# Point mutations in a minibinder against a HicB-like antitoxin

The target was a HicB-like antitoxin domain-containing protein from Cyanophyceae.

Target sequence: MNPKYQVNIAWSQEDECYLVYLPDFADEIMQPVSHGNTYQEALQNGLEVMEELILNLQATGQALPIAKLISV

Starting binder sequence: MIIEATAEDDSGVVVRFDVTDDTIEMEIDFINANGERGTSTSTYPYEPGKNIEKIFRKLRHLALLQLLRLQREGLLRPFNFKFPFSFRVISQ

A model of the two together, with the target as the first chain:
């Protein structure tokens, strides 16, 4: 059962690209975790890191972080 | 262009990149679970660009994914993904 984790994408004027953050994983991995030249590219790259990070934590016997759920 | 990334922990991980006009060659030297040296090599397509900061971000993304995979497969231990790599250009 996979928790519902956030992917945050924000434009960086300095880098002239979108930076990707995984705030639920801030204690596990340095942020930002990736980037992209479009929202779509940034999202794809961020999800790739998230999937590998989840698999890594599970394979090494570490607990997954508790997802921060947002009410709409 | 030859770029070296060094982890700021005592893991012994060194990542070297050979960035050309259309490819990135990445070599990761590490200490495996048995305490012996291991090497992982990969090649990726790369579209030429002049923004060095985007190059570094791309290189970090590739290294991060492969290190996570190596650790998941029991080939890399221990490594702290919270601390960044230090990047330096060795040659152009």
């Amino acid at each position: 059962m996979n928790p519902k984790y956030q992917v945050n994408i924000a434009w960086s004027q300095e880098d002239e690209c979108y930076l990707v953050y995984l705030p639920d994983f801030a204690d596990e991995i340095m942020q930002p975790v990736s980037h992209g030249n479009t929202y779509q590219e940034a999202l794809q790259n961020g999800l790739e890191v998230m999937e590998e990070l989840i698999l890594n934590l599970q394979a090494t016997g570490q607990a997954l972080p508790i997802a921060k759920l947002i009410s709409v | 262009m030859i770029i070296e990334a060094t982890a700021e922990d005592d893991s012994g991980v060194v990542v070297r990149f050979d960035v050309t006009d259309d490819t990135i060659e990445m070599e990761i030297d590490f200490i495996n679970a048995n305490g012996e040296r291991g090497t992982s090599t990969s090649t990726y397509p790369y579209e030429p660009g002049k923004n060095i900061e985007k190059i570094f971000r791309k290189l970090r993304h590739l290294a991060l994914l492969q290190l996570l995979r190596l650790q998941r497969e029991g080939l890399l231990r221990p490594f702290n993904f919270k601390f960044p790599f230090s990047f330096r250009v060795i040659s152009q």

All structures were computed, and the effects on binding are estimates from those models that have not been tested by experiment.

## H61R

Binder H61, on helix 1, hydrogen-bonded to target S34 and packed against S34 and N45. In the H61R mutant, predicted recognition of the target was intact. The arginine formed a salt bridge with target D15, lay along V33, S34 and H35, and hydrogen-bonded to H35. One set of contacts apparently replaced another of similar value, and the starting sequence remained the working design.

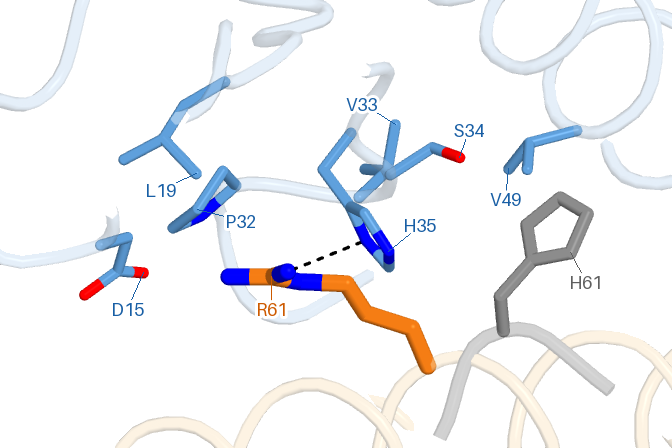
H61R beside target D15, S34 and H35, with the old side chain in gray, the new one in orange and target residues in blue. In every panel, a dashed line is a polar contact in that particular model; the description keeps to bonds found in a majority of the models.

## R69N

Binder R69, on helix 1, formed salt bridges with target E48 and E52. For R69N, the prediction was weaker binding. Asparagine made only a backbone hydrogen bond to E52. Losing positive charge beside these glutamates may have mattered in this background, as may the low helix propensity of asparagine.

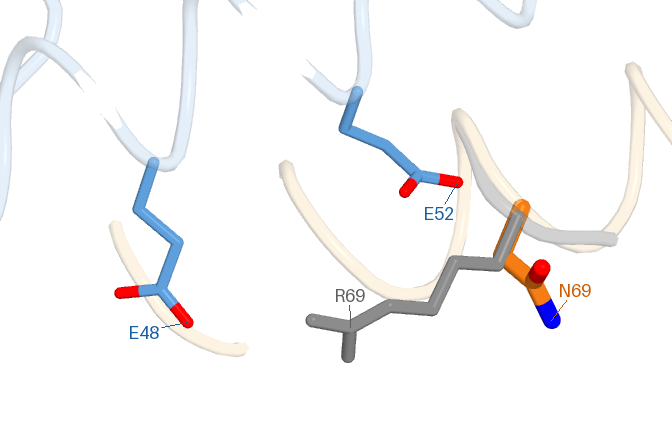
R69N with target E48 and E52.

## K54Y

In helix 1, binder K54 touched target C17 and hydrogen-bonded to N37 and the E16 backbone. Taken on its own, K54Y appeared binding-neutral in the model. Tyrosine rested against target C17 and H35, while binder K50 took over the bond to N37, which may have offset the loss of the lysine.

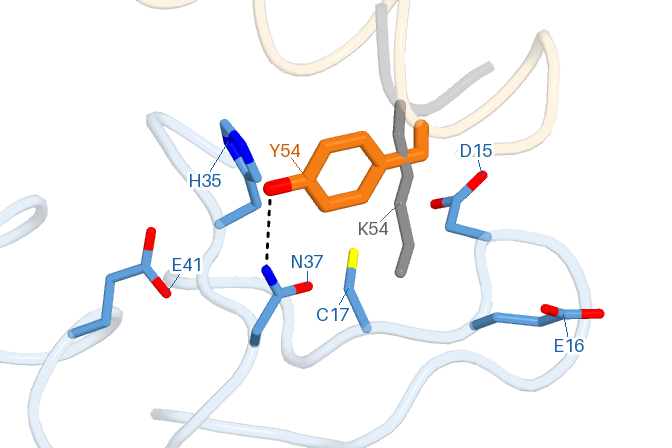
K54Y with target E16, C17, H35 and N37.

## R72H

Binder R72, on helix 1, paired with target E52 and lay against L55, N56 and A59. Modelled recognition was poorer in the R72H mutant. Histidine reached only L55, and binder L68 lost its backbone hydrogen bond to target N56. The shorter, largely neutral side chain probably supplied neither the reach nor the charge of arginine.

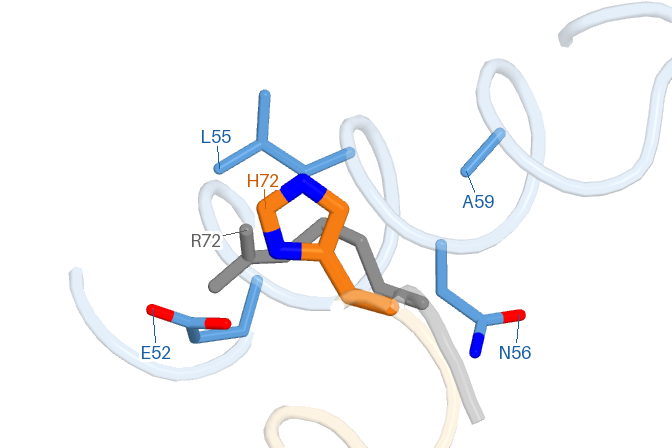
R72H with target E52, L55, N56 and A59.

## G49E

Binder G49 sat in a loop and had no persistent contact with the target. The prediction for G49E was stronger binding, and this mutant became the working design. Glutamate made no lasting contact either, although binder L65 gained packing against target E52. The contacts did not clearly explain the gain.

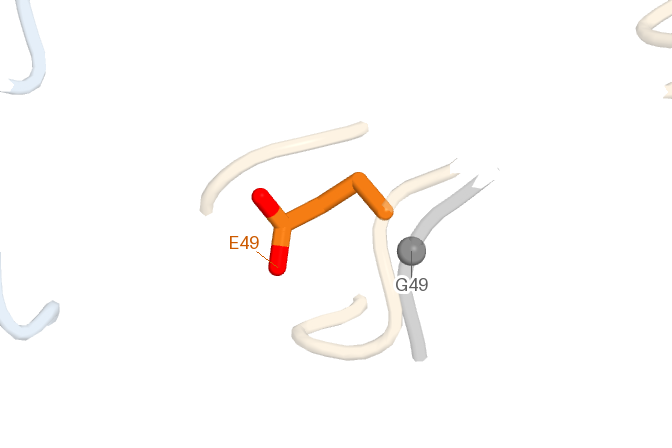
G49E, with no target residue near enough to be drawn.

## K58E

Binder K58, on helix 1, only grazed target H35. By itself, K58E appeared to leave predicted binding unchanged. Glutamate hydrogen-bonded to H35, and binder F85 gained contact with target M30. The new polar bonds may have done little more than replace bonds to water, and the mutation was not kept.

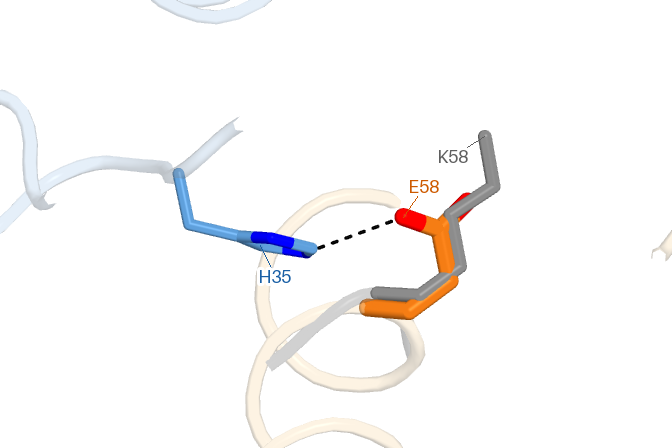
K58E with target H35.

## K82L

K82, in a binder loop, lay against target D27, E28 and I29. In the K82L mutant, computed recognition was preserved. Leucine touched the same residues, suggesting that it could stand in for the aliphatic part of lysine. The working design retained K82.

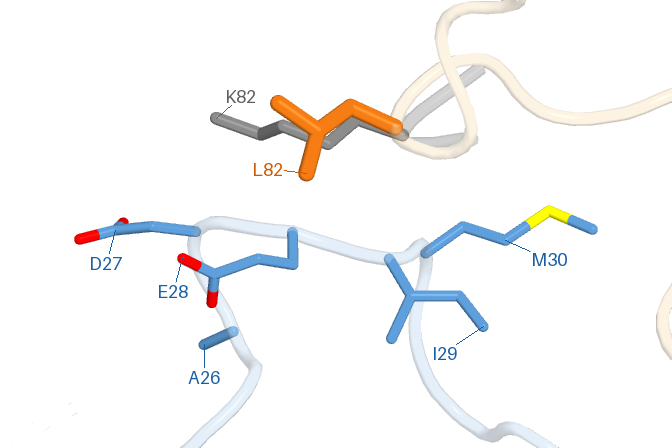
K82L with target D27, E28 and I29.

## F81L

Binder loop residue F81 packed against target I29 and shared a backbone-to-backbone hydrogen bond with M30. For F81L, the model's call was worse binding. Both interactions persisted, so no lost contact accounted for the result. The larger aromatic ring may have covered I29 more fully or better supported the loop.

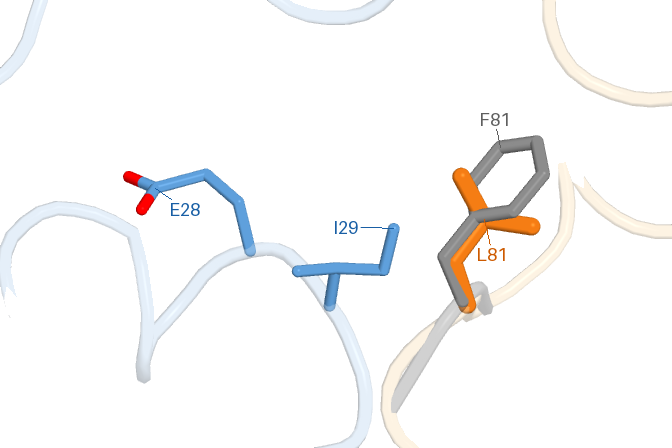
F81L with target E28 and I29.

## H61S

In the working design, binder H61 hydrogen-bonded to target S34 and E48 and packed against S34 and N45. Taken alone, H61S was predicted to disfavor binding. Serine made only glancing contact with target V33, S34 and H35, and was probably too short to span the gap between the target's strand and helix.

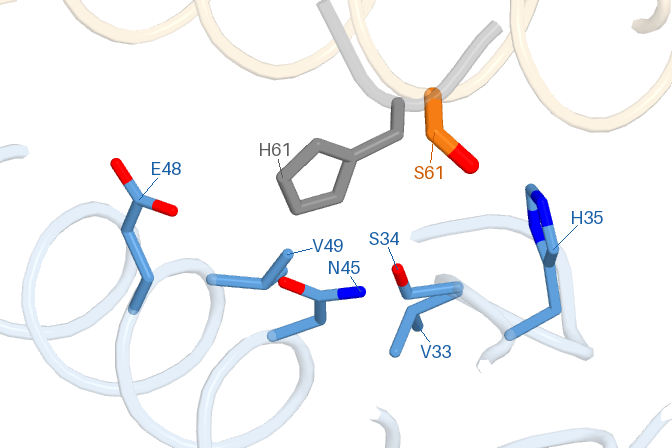
H61S with target V33, S34, H35, N45 and E48.

## A33R

Binder A33 occupied a loop with no sustained target contact. In the A33R mutant, predicted recognition was unchanged. Arginine also found no stable partner, suggesting that positive charge added away from the interface offered little. It was not carried forward.

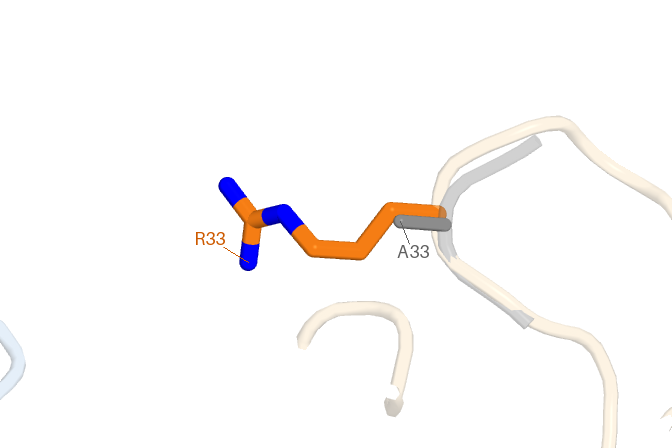
A33R, with no target residue close enough to appear.

## K82G

K82G removed the binder side chain that rested on target D27, E28 and I29. The computed verdict was weaker binding. Glycine merely brushed target E28, I29 and M30. Since leucine had been tolerated, lost packing or a more flexible loop was a likelier cause than lost charge.

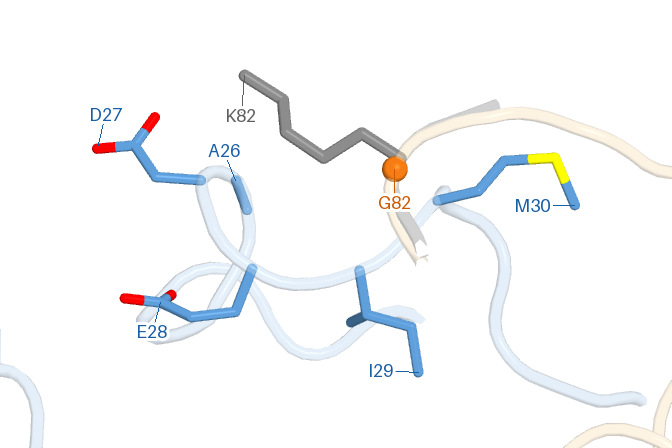
K82G with target D27, E28, I29 and M30.

## L65G

Binder L65, on helix 1, packed against E48, V49 and E52 of a target helix. On its own, L65G appeared to disfavor binding strongly in the model. Glycine held none of these contacts. The mutation probably removed nonpolar cover from V49 and may also have destabilized the binder helix.

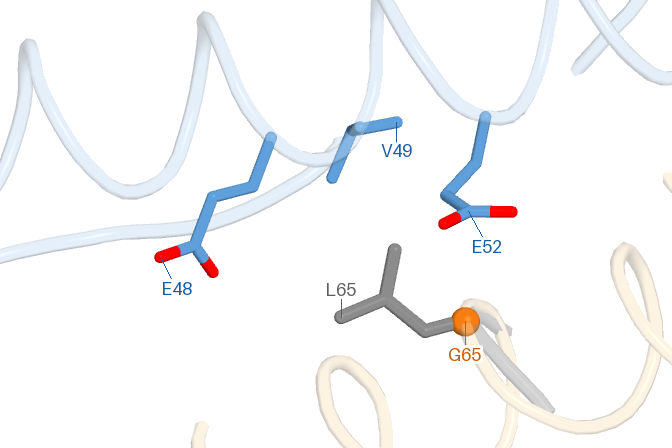
L65G with target E48, V49 and E52.

## R60L

Binder R60, on helix 1, leaned on M30 in a target loop. Modelled recognition remained intact in the R60L mutant. Leucine kept the M30 contact, which suggested that this position contributed through nonpolar packing more than charge. R60 stayed in the working design.

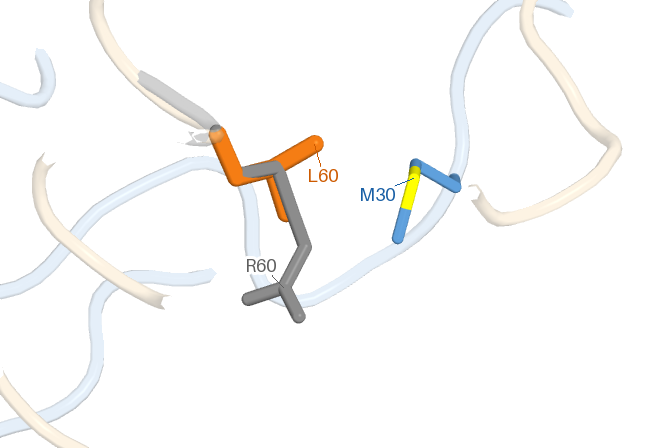
R60L with target M30.

## R72Y

R72Y replaced the binder arginine that paired with target E52 and touched L55, N56 and A59. The prediction was far weaker binding. Tyrosine preserved the packing but not the salt bridge. Together with R72H, this pointed to a need for positive charge here, although the contacts did not explain why the tyrosine penalty was so large.

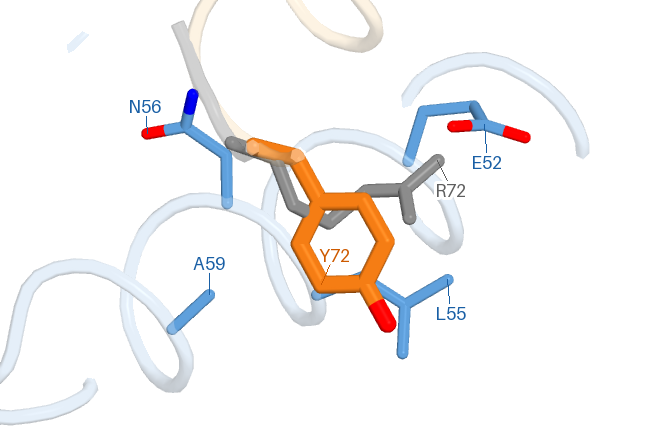
R72Y with target E52, L55, N56 and A59.

## E53R

Binder E53, on helix 1, made marginal contact with target D15. Taken on its own, E53R appeared to favor binding in the model. Arginine packed against target E14 and D15 and formed salt bridges with both, probably turning repulsion from this acidic loop into attraction. E53R joined G49E in the working design.

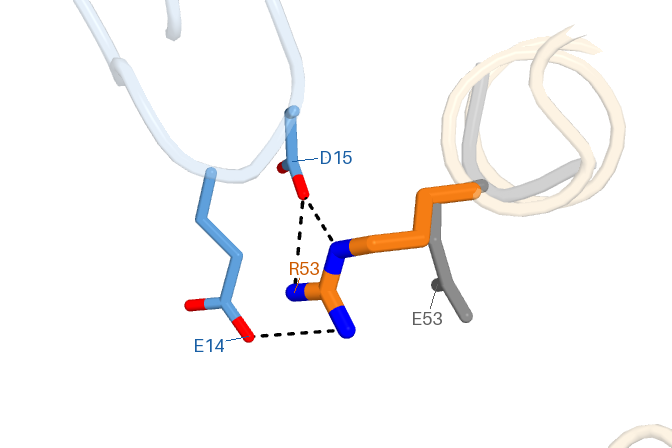
E53R with target E14 and D15.

## H61R on G49E+E53R

In this background, binder H61 hydrogen-bonded to target S34 and touched N45. In the H61R mutant, predicted recognition was better, and the working design became G49E+E53R+H61R. Arginine kept both contacts and added packing against target V49 and a salt bridge with E48.

In the starting design, the same mutation had paired with target D15 and brought no benefit. With binder R53 now engaging D15, R61 may have been steered toward E48, although the backgrounds also differed by G49E.

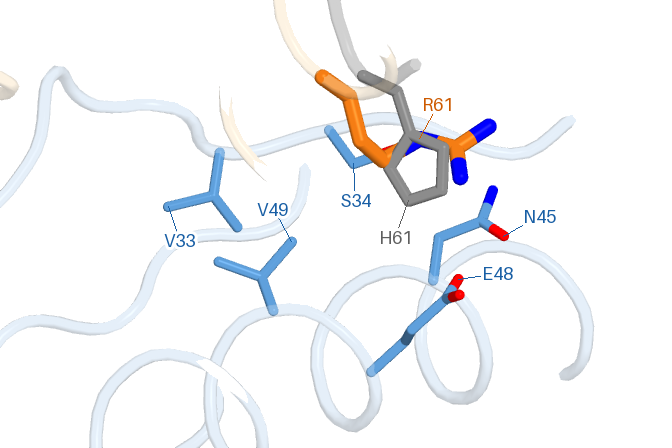
H61R with target S34, N45, E48 and V49.

## K82D

Binder K82 now packed against target D27 and formed a salt bridge with it. For K82D, the model's call was far worse binding. Aspartate made only a backbone-to-backbone hydrogen bond with target E28, and neighboring binder F81 lost both its packing against I29 and its bond to M30. Repulsion from target D27 and E28 probably displaced the loop.

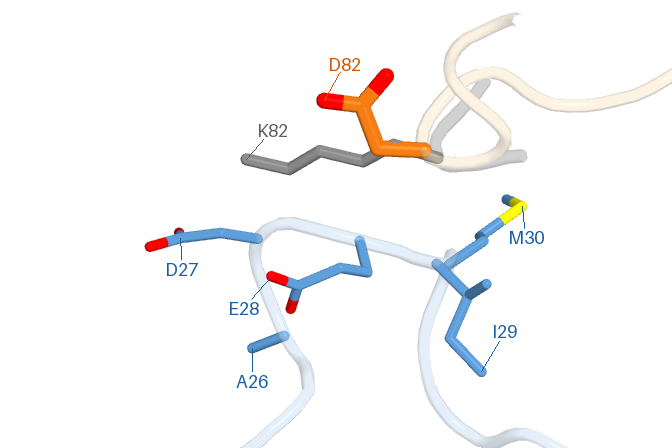
K82D with target D27, E28, I29 and M30.

## K82L on G49E+E53R+H61R

Here K82L replaced a binder lysine paired with target D27. Considered alone, the mutation was predicted to be binding-neutral. Leucine gave up the salt bridge but contacted target D27, E28 and I29, and this broader packing may have compensated. The lysine was retained.

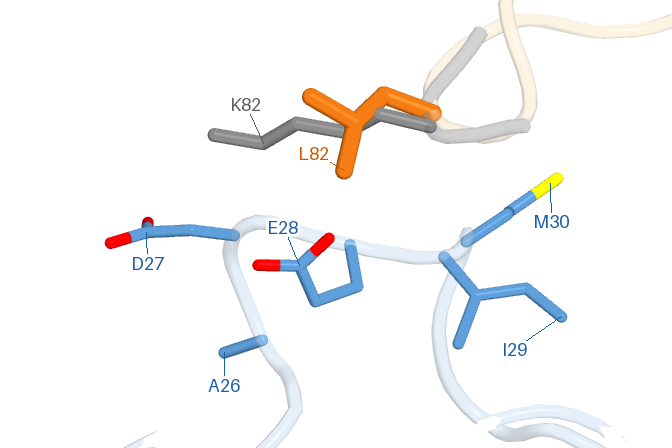
K82L beside target D27, E28 and I29.

## R69A

Binder R69 still formed salt bridges with target E48 and E52. In the R69A mutant, computed recognition was intact, and the working design was left as it was. Alanine made only a backbone hydrogen bond to E52, just as the less favorable asparagine had. Alanine suits a helix better, and binder R61 now offered E48 another partner, but the mutants did not separate these explanations.

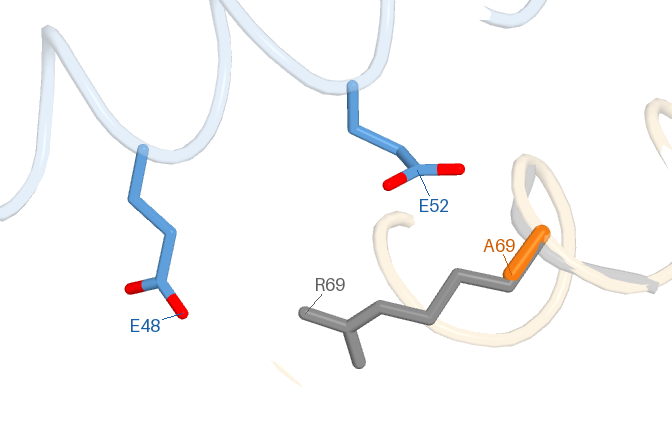
R69A with target E48 and E52.

## G49E+E53R+H61R and the target's preferences

The best design overall was G49E+E53R+H61R. Its predicted binding was far better than that of the starting binder, and its interface was modelled with confidence.

Final binder sequence: MIIEATAEDDSGVVVRFDVTDDTIEMEIDFINANGERGTSTSTYPYEPEKNIRKIFRKLRRLALLQLLRLQREGLLRPFNFKFPFSFRVISQ

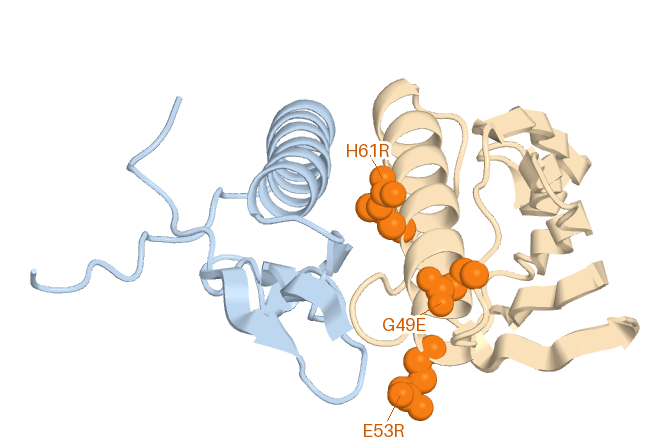
The whole final complex, with the target in pale blue, the binder in pale orange and the side chains that differ from the start as orange spheres.

The predictions favored a binder helix with nonpolar packing at its center and long, positively charged side chains reaching the target's acidic patches. Binder L65 was important against target V49, with L64 and L68, which were not varied, covering target I29 and L53. Arginine was favored at binder position 53 facing target E14 and D15, at 72 facing E52, and at 61 when it engaged E48. In the binder loops, the models preferred phenylalanine at 81, accepted lysine or leucine at 82, and favored glutamate over glycine at 49 for reasons that remained unclear.

Binder positions 33, 54, 58 and 60 tolerated the substitutions tried, and 69 accepted alanine in the final background. The predictions argued most strongly against glycine at 65, tyrosine at 72 and aspartate at 82, where it faced the target's acidic D27 and E28. They also disfavored serine at 61, asparagine at 69, histidine at 72, leucine at 81 and glycine at 82.